Target, an NfeD-like C-terminal domain-containing protein: MTVRFLNSTAARDIKPGDKIECFGEWYWVRYINYHGASLTLRLQPEDEPLSPLRENDRVVVTVPGDLMIDVEVR

Starting antibody Fv: VH: EVQLLESGGGVVQPGGSLRLSCAASGFTFSKHNMNWVRQAPGRGLEWVSAIRRSGSDTYYADSVKGRFTISRDNSKNTLYLQMNSLRAEDTAVYYCAKRDFSYDSNGYLIQSSYWGQGTLVTVSS VL: DIVMTQSPLSLPVTPGEPASISCRSSQSLFQINNKFTLDWYLQKPGQSPQLLIYLASSRASGVPDRFSGSGSGTDFTLKISRVEAEDVGVYYCMQQQRARWTFGQGTRLEIK

Computed backbone of the complex, before any changes:
Amino acid sequence: MTVRFLNSTAARDIKPGDKIECFGEWYWVRYINYHGASLTLRLQPEDEPLSPLRENDRVVVTVPGDLMIDVEVR
Amino acid sequence: EVQLLESGGGVVQPGGSLRLSCAASGFTFSKHNMNWVRQAPGRGLEWVSAIRRSGSDTYYADSVKGRFTISRDNSKNTLYLQMNSLRAEDTAVYYCAKRDFSYDSNGYLIQSSYWGQGTLVTVSS
Amino acid sequence: DIVMTQSPLSLPVTPGEPASISCRSSQSLFQINNKFTLDWYLQKPGQSPQLLIYLASSRASGVPDRFSGSGSGTDFTLKISRVEAEDVGVYYCMQQQRARWTFGQGTRLEIK
């Protein structure tokens, strides 16, 4: 069994290029838009090839800034 | 047609062990995360465990952590749940289940869900 | 952990009448593509659960349009516009924001 090293990180501290876990899947964070106390993350699945950007082709997740999210170290 | 078939349930004494299997067909098993969900008699649904498609990441409900081990064999299209140190409160029907995300031709997100028929585990002295 | 609380837990309904089931989460739920990640399942007697509604308001394949979902944030509702005998069973709301799934307690819908 392969083990990941994780940091529990407040969503507001996540940066583009981080890899985060949502919905049982790992995603690269491509873009972040901030909206008050919330933020919207545009996510690319870890193992999918890069594709042309379309609003509906990406997983876009909106979360509170103080939500703790697992970020992969390395 | 997606099919999930659980097996390995039975009657066991407290402190005992059982290994459940879920045989999968009708989809590319190795591309999908898998879950175990249980339901005690007359009770609601309780998520138990999940495993990523590669087997690299596993997740457990606090009530089973340290006692249950989820695993998969992608070459055999089979999901497993090794249950150790069983307790009376583990008595339940155990389902294997999966959720899928996809996009329709208009780009809208579609979700689907597939469940097996369940296998009964009874922990009784 | 997120707690999902349903009400009512028991719902006797006269055939042909509407029904409404409430689900409340202990935290605001995530949105995927501007839709809240809240599902509704029906478990008919003797059967495995089946998905009715995903993303709070989207009907799963084959689900009749008398079923509708709505809500946002922490408060969600499943409505059945006209209950039929085949709708008998236990309804669960469920959230999935990380690898973990959390179900409500269930609402048992029965015909009076």
């Amino acid at each position: 069994m392969t083990v990941r090293f994780l940091n529990s990180t407040a969503a507001r501290d996540i940066k583009p290029g981080d890899k985060i876990e949502c919905f049982g899947e790992w995603y690269w964070v491509r873009y972040i838009n901030y909206h008050g106390a919330s933020l919207t993350l545009r996510l690319q699945p870890e193992d999918e090839p890069l594709s042309p950007l379309r609003e509906n082709d990406r997983v876009v997740v909106t979360v509170p800034g103080d939500l703790m999210i697992d970020v992969e170290v390395r | 047609e997606v099919q999930l078939l659980e097996s390995g349930g039975g009657v066991v004494q407290p402190g005992g062990s059982l290994r459940l299997s879920c045989a999968a067909s009708g989809f590319t098993f190795s591309k999908h995360n898998m879950n175990w969900v249980r339901q005690a008699p007359g009770r609601g649904l309780e998520w138990v465990s999940a495993i990523r498609r590669s087997g690299s990441d596993t997740y457990y409900a606090d009530s089973v952590k340290g006692r249950f081990t989820i695993s998969r064999d992608n070459s055999k299209n089979t999901l497993y749940l090794q249950m150790n140190s069983l307790r009376a409160e583990d008595t339940a029907v155990y389902y294997c289940a999966k959720r899928d995300f996809s996009y329709d031709s208009n780009g809208y997100l579609i979700q689907s869900s597939y469940w097996g028929q369940g296998t009964l585990v009874t922990v009784s002295s | 952990d997120i707690v999902m609380t349903q009400s009512p837990l028991s719902l006797p309904v006269t055939p042909g009448e509407p029904a409404s089931i409430s689900c409340r989460s202990s935290q605001s739920l995530f949105q995927i593509n501007n839709k809240f990640t809240l599902d509704w399942y029906l478990q008919k007697p003797g059967q495995s659960p089946q998905l009715l509604i995903y993303l709070a308001s989207s009907r799963a394949s084959g689900v009749p349009d008398r079923f509708s979902g709505s809500g946002s944030g922490t408060d969600f509702t499943l409505k059945i516009s006209r209950v039929e005998a085949e709708d008998v069973g236990v309804y669960y709301c469920m959230q999935q924001q990380r690898a973990r799934w959390t179900f409500g307690q269930g609402t048992r819908l029965e015909i009076k």

Residues are numbered sequentially along each chain, not by an antibody scheme. HC and LC mark the antibody's heavy and light chains, and unprefixed contact partners belong to the target. All structures and effects on binding are computed estimates, and none was measured.

The site centered on the target's Phe23–Gly24 loop and the strand residues flanking it, Glu21, Cys22, Glu25 and Trp26. On one side, the HC faced the charged residues Arg4, Glu25, Glu46 and Asp47. On the other, the LC met Phe23, the strand from Val59 to Pro64, and Leu67 to Asp70. The starting antibody served as the first working design.

## Candidate 1

In the presence of HC Thr58 to Arg, HC Phe101 to Glu and LC Ala99 to Asn, predicted binding appeared diminished. HC Phe101 had rested against Phe23, LC Ala99 had hydrogen-bonded to Glu21 through its backbone, and HC Thr58 had lacked a steady partner. The candidate could not be placed reliably. A carboxylate would be a poor neighbor for Phe23, although that mutation was not tested alone.

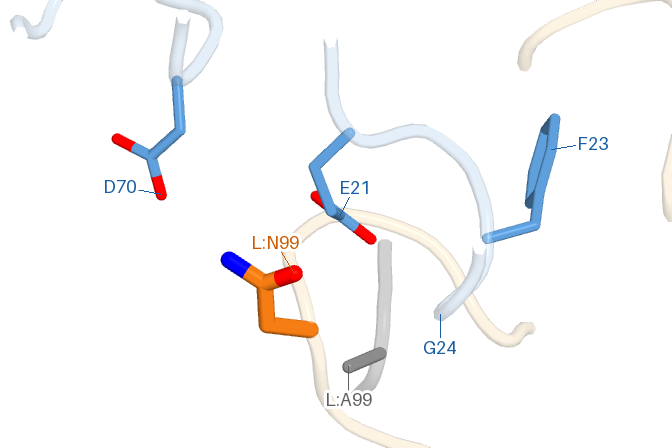
LC Ala99 to Asn near target Glu21, Phe23, Gly24 and Asp70, with the old side chain gray, the new one orange and target residues blue. Dashes in these pictures mark polar contacts in a single prediction; only those that persist from model to model count as bonds in the text.

## Candidate 2

With HC Arg52 to Tyr and HC Gly55 to Gln, the complex was expected to be less stable. In CDR-H2, HC Arg52 had formed salt bridges with Glu25 and Glu46. Tyrosine kept the contact with Trp26 and hydrogen-bonded to Glu21, but could not supply those charge pairs, a plausible cause of the decline. LC Ala99 also lost its bond to Glu21, while HC position 55 only grazed Met1 in either form.

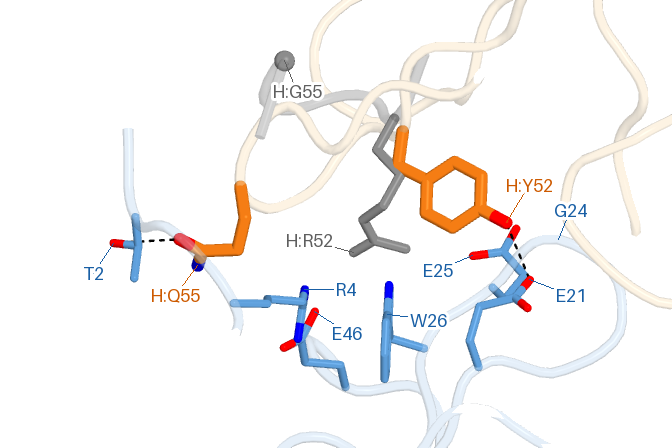
HC Arg52 to Tyr and HC Gly55 to Gln, with target Glu21, Glu25, Trp26 and Glu46.

## Candidate 3

The variant carrying HC Asn106 to Lys, LC Gln97 to Glu and LC Arg98 to Gly was predicted to bind less strongly than the working design. LC Arg98 had paired with Glu21 and Asp70, LC Gln97 had bonded backbone to backbone with Phe23, and HC Asn106 had made no lasting contact. The new binding geometry was uncertain. Removing a positive charge from CDR-L3 and adding a negative one probably suited this acidic patch poorly.

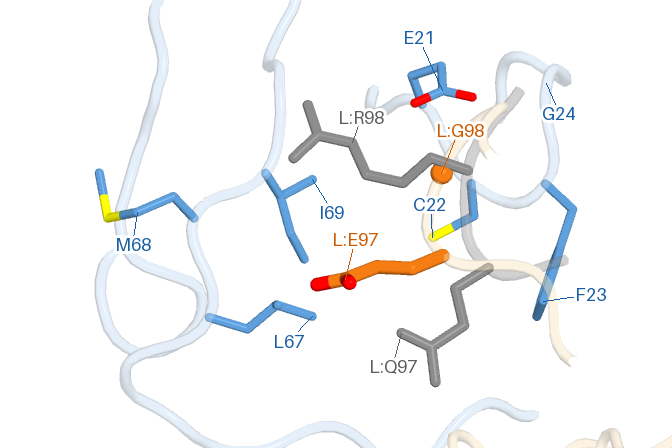
LC Arg98 to Gly and LC Gln97 to Glu, with target Glu21, Phe23 and Met68.

## Candidate 4

In the presence of LC Gln31 to Ile and LC Ile32 to Tyr, modelled binding appeared greatly diminished. LC Gln31 had lain against Thr62, sharing a backbone hydrogen bond, and LC Ile32 had touched Phe23. No dependable arrangement emerged. Branching at the first position or bulk at the second may have disturbed the fit of CDR-L1 along the target strand.

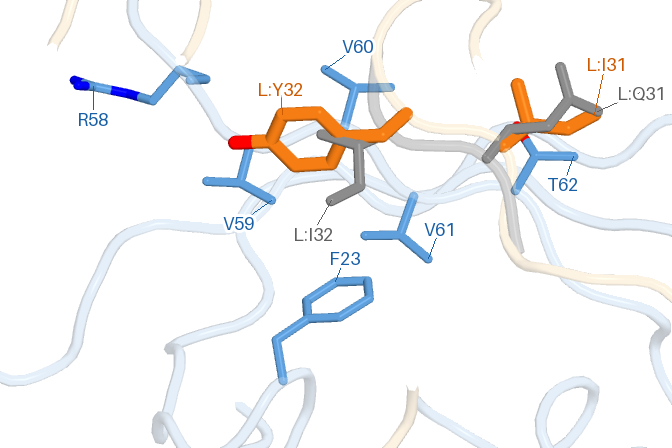
LC Ile32 to Tyr and LC Gln31 to Ile, overlaid on the earlier design's pose, with target Phe23, Val60 and Thr62.

## Candidate 5

With HC Ser56 to Thr and HC Gly107 to Glu, the complex was expected to be about as stable as before. HC Ser56 had brushed Met1 and Thr2, and threonine settled against Met1. HC Glu107 reached the fringes of Leu53 and Arg54, where glycine had no steady contact. These peripheral gains apparently added little, and the mutations were not kept.

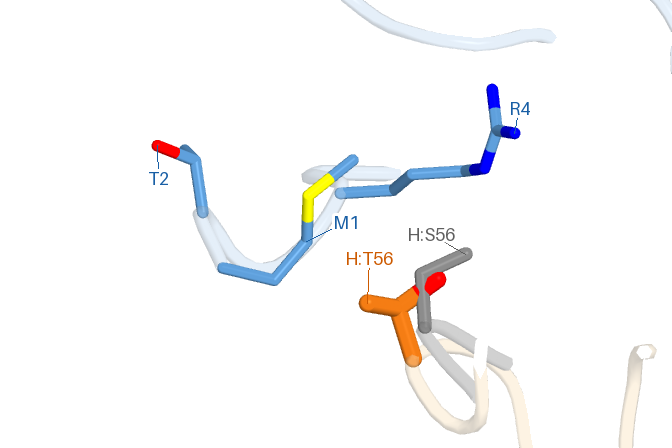
HC Ser56 to Thr, with target Met1, Thr2 and Arg4.

## Candidate 6

The variant with HC Asn106 to Asp and HC Gly107 to Ser was predicted to bind about as strongly as the working design. Neither CDR-H3 position engaged the target consistently before or after, which probably explains the tolerance. The working design stayed unchanged.

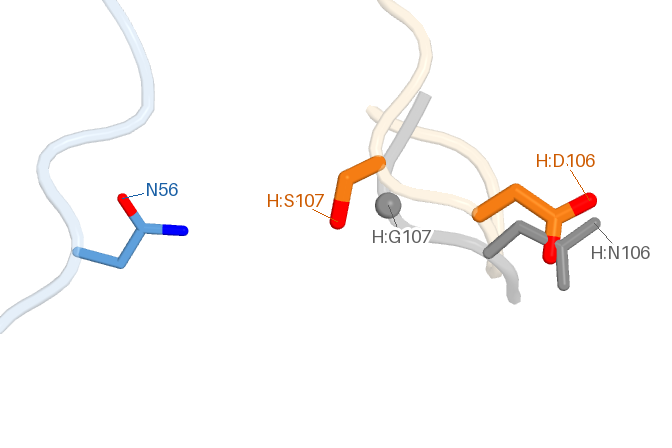
HC Gly107 to Ser and HC Asn106 to Asp, with target Asn56.

## Candidate 7

In the presence of HC Arg52 to Lys, HC Tyr103 to Phe and LC Phe30 to Tyr, predicted binding appeared sharply diminished. HC Arg52 had bridged Glu25 and Glu46, HC Tyr103 had hydrogen-bonded to the Arg58 backbone, and LC Phe30 had nestled among Phe23, Val61, Val63 and Leu67. The candidate's placement was unresolved. Although conservative, the mutations together removed a guanidinium group and a hydroxyl, and added a hydroxyl at a hydrophobic patch. Any of these could have contributed.

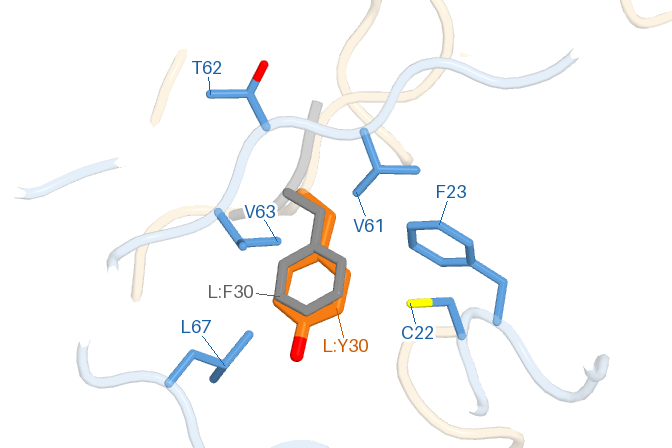
LC Phe30 to Tyr, with target Phe23, Val61, Val63 and Leu67.

## Candidate 8

With HC Asp57 to Tyr and LC Asn33 to Leu, the complex was expected to be much less stable. HC Asp57 had formed a salt bridge with Arg4, and LC Asn33 had bonded to the Val60 backbone through both main chain and side chain. No trustworthy structure resulted, but neither replacement side chain could have reproduced those polar interactions.

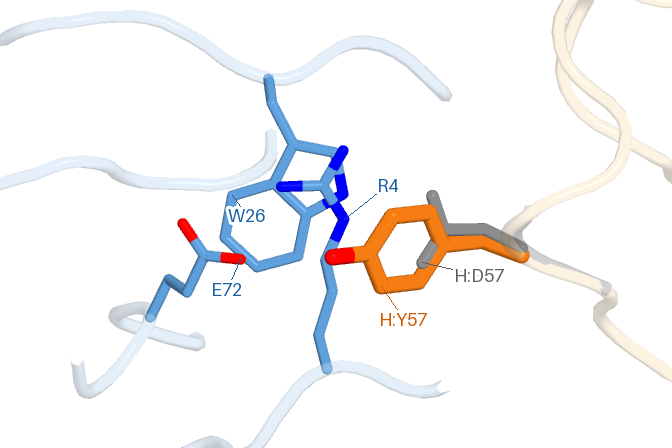
HC Asp57 to Tyr, overlaid on the earlier design's pose, with target Arg4, Trp26 and Glu72.

## Candidate 9

The variant with HC Asn33 to Lys and LC Ala99 to Val was predicted to bind less strongly than the working design. HC Asn33 had hydrogen-bonded to Glu25 and the Gly24 backbone. Lysine merely skimmed them, and HC Arg53 lost its salt bridge to Glu25. LC Val99 preserved the backbone bond to Glu21 and added contact with Gly24. Lysine may have been too long to use the nearby negative charge.

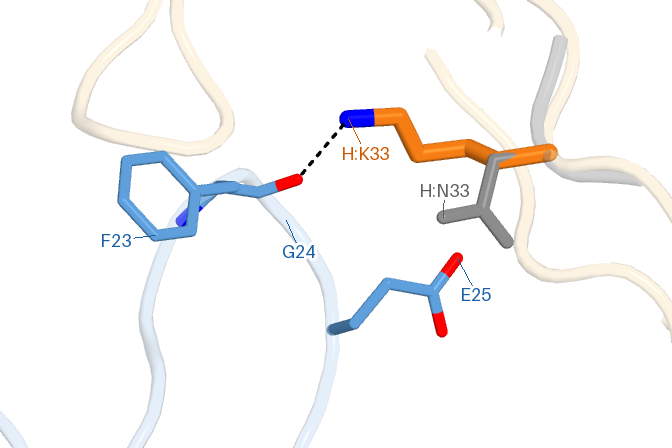
HC Asn33 to Lys, with target Phe23, Gly24 and Glu25.

## Candidate 10

In the presence of HC Asp57 to Ser, HC Tyr59 to Thr and LC Gln31 to Leu, computed binding appeared greatly diminished. The original residues had, respectively, paired with Arg4, lightly touched Glu21 and Trp26, and lain along Thr62. The candidate found no well-defined position. HC Asp57 and LC Gln31 had each been replaced in an earlier steep decline, suggesting that one or both mattered.

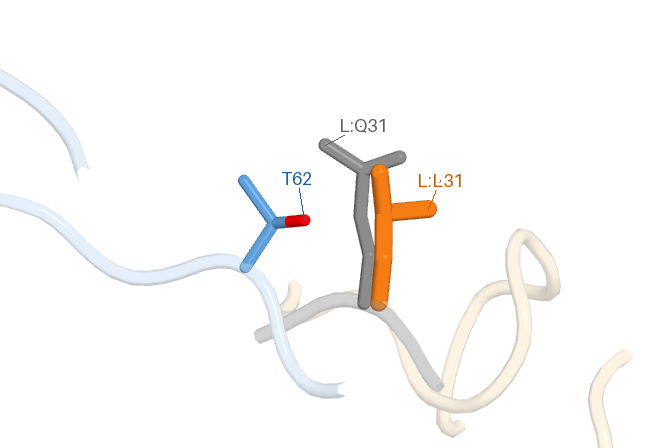
LC Gln31 to Leu, with target Thr62.

## Candidate 11

With HC Arg53 to Lys and LC Thr37 to Val, the complex was expected to be more stable. Lysine kept the salt bridge to Asp47 but gave up the one to Glu25. Valine maintained threonine's contact with Phe23 while exchanging a hydroxyl for a methyl, plausibly a better match for the ring. HC Arg99 also gained contact with Phe23 and a hydrogen bond to its backbone. Both mutations entered the working design, their separate contributions unknown.

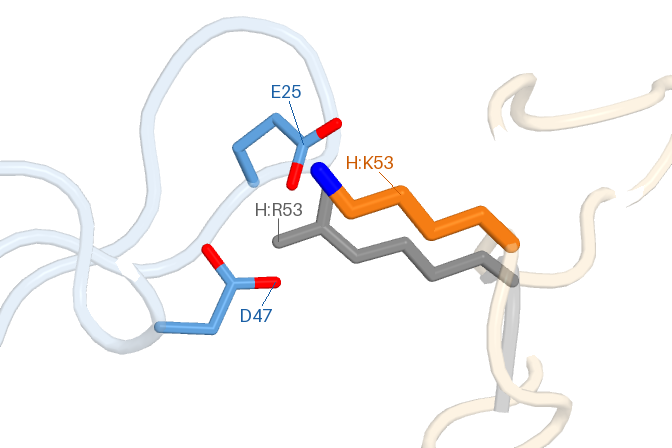
HC Arg53 to Lys, with target Glu25 and Asp47.

## Candidate 12

The variant with HC Ser56 to Asp and LC Arg98 to Gly was predicted to bind less strongly than the working design. HC position 56 remained marginal, near Thr2. Glycine formed backbone bonds with Phe23 and Gly24 but surrendered arginine's salt bridges to Glu21 and Asp70 and its bond to the Met68 backbone. LC Gln96 replaced HC Arg99 against Phe23. As in candidate 3, losing LC Arg98 was a likely liability.

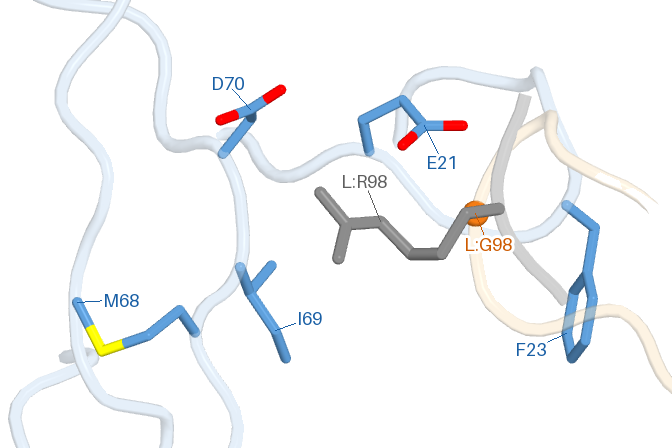
LC Arg98 to Gly, with target Glu21, Phe23, Met68 and Asp70.

## Candidate 13

In the presence of HC Asn33 to Ser and LC Phe30 to Pro, predicted binding appeared enhanced. Serine retained the hydrogen bond to Glu25 but not to Gly24. Proline still met Phe23, relinquishing Cys22, Val63 and Leu67. LC Gln97 now lay against Leu67, and LC Gln96 took over from HC Arg99 at Phe23. The contacts did not clearly explain the gain, though proline may have stiffened CDR-L1. Both mutations were carried forward.

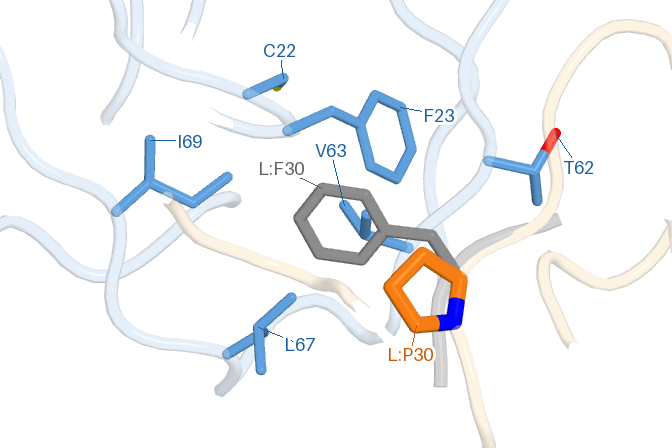
LC Phe30 to Pro, with target Cys22, Phe23, Val63 and Leu67.

## Candidate 14

With HC Asp57 to Thr and HC Tyr103 to Phe, the complex was expected to be far less stable. Threonine lost the salt bridge to Arg4 and scarcely reached it. Phenylalanine leaned on Arg58 without tyrosine's hydrogen bond to its backbone. HC Arg52 switched from Glu25 to Glu21, and HC Ser33 from Glu25 to Gly24, suggesting that the lost polar contacts had helped position the HC.

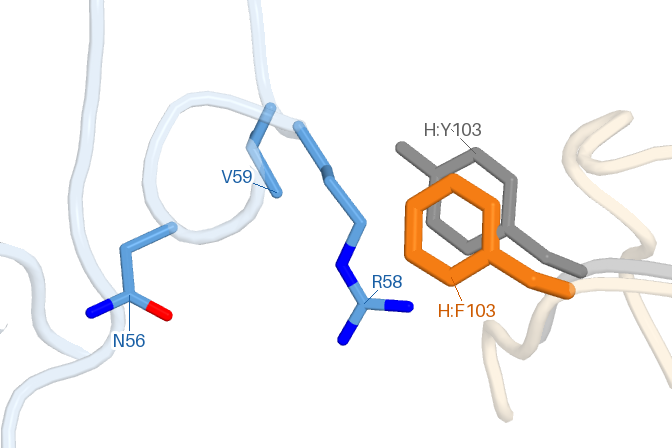
HC Tyr103 to Phe, with target Asn56, Arg58 and Val59.

## Candidate 15

The variant with HC Ser54 to Arg and HC Tyr108 to Asn was predicted to bind much less strongly than the working design. Neither original residue had a steady partner, nor did the asparagine. The arginine paired with Glu72 and bonded to the Thr2 backbone, but pressed against the like-charged Arg4. HC Arg52 meanwhile left Glu25 and Glu46 for Glu21. Repulsion and this rearrangement may have outweighed the new contacts.

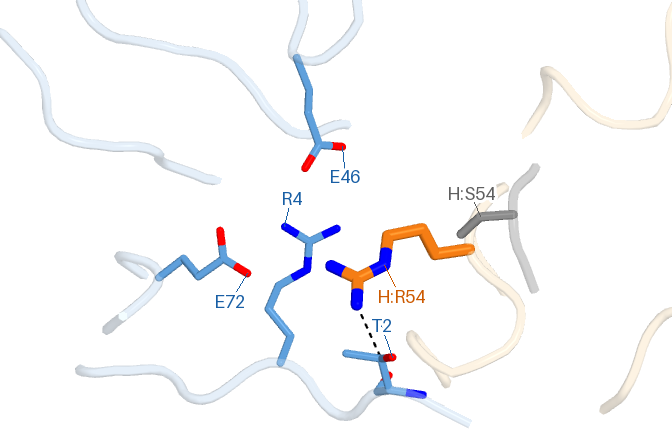
HC Ser54 to Arg, with target Thr2, Arg4, Glu46 and Glu72.

## Candidate 16

In the presence of HC Ser56 to Asp, LC Ile32 to Leu and LC Asn33 to Ser, modelled binding appeared enhanced. Where HC Ser56 had only grazed the target, aspartate lay against Thr2 and shared a backbone hydrogen bond with it. LC Leu32 kept Phe23 but lost Val59, and LC Ser33 kept only the main-chain bond to Val60. HC Asp57 retained its salt bridge to Arg4, with less packing. The Thr2 contact may have helped, although the same aspartate had not made it in candidate 12. All three mutations were retained.

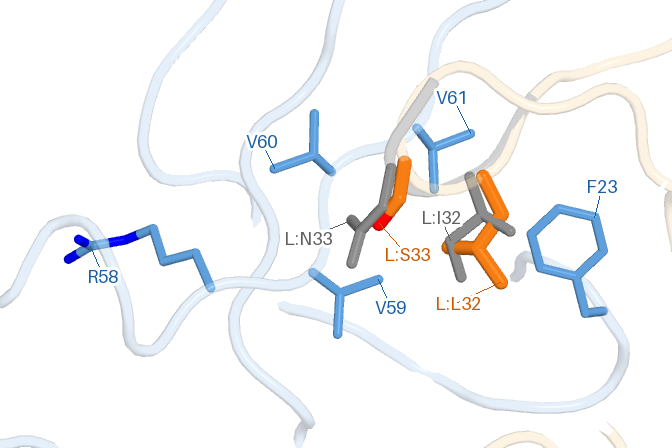
LC Ile32 to Leu and LC Asn33 to Ser, with target Phe23, Val59 and Val60.

## Final design and target preferences

Candidate 16 was the best design overall, with a confidently modelled interface and far better predicted binding than the starting antibody. It combined the mutations of candidates 11, 13 and 16.

Final sequence: VH: EVQLLESGGGVVQPGGSLRLSCAASGFTFSKHSMNWVRQAPGRGLEWVSAIRKSGDDTYYADSVKGRFTISRDNSKNTLYLQMNSLRAEDTAVYYCAKRDFSYDSNGYLIQSSYWGQGTLVTVSS VL: DIVMTQSPLSLPVTPGEPASISCRSSQSLPQLSNKFVLDWYLQKPGQSPQLLIYLASSRASGVPDRFSGSGSGTDFTLKISRVEAEDVGVYYCMQQQRARWTFGQGTRLEIK

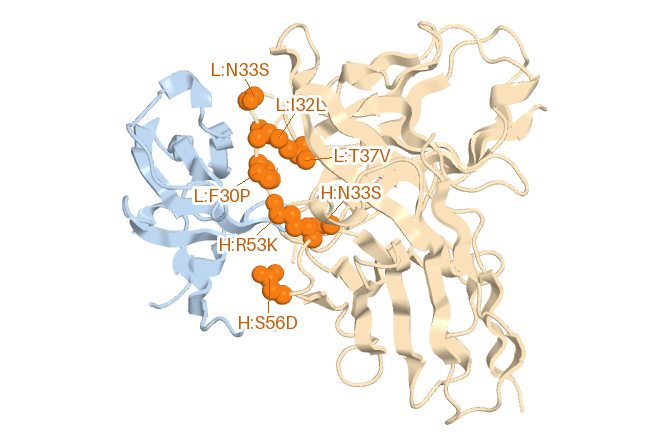
The final complex, with the target pale blue, the antibody pale orange and side chains that differ from the start as orange spheres.

Because mutations always came in groups, preferences at single positions remained inferences. The predictions favored surrounding Phe23 with modest nonpolar side chains, here LC Pro30, Leu32 and Val37, supported by LC Gln96. They also favored preserving backbone hydrogen bonds from LC Gln31 and Ser33 to Thr62 and Val60, and from LC Gln97 and Ala99 to Phe23 and Glu21.

Around that core, the models favored matched charges: HC Arg52 for Glu25 and Glu46, a basic HC residue 53 for Asp47, HC Asp57 for Arg4, and LC Arg98 for Asp70. Small polar residues suited HC position 33 beside Glu25 and HC position 56 beside Thr2.

Every candidate that replaced HC Arg52, HC Asp57, HC Tyr103, LC Gln31 or LC Arg98 had weaker predicted binding, although HC Tyr103 was not among the final contacts. The predictions also argued against extra positive charge beside Arg4, a long side chain at HC position 33, and trading established salt bridges for new contacts elsewhere.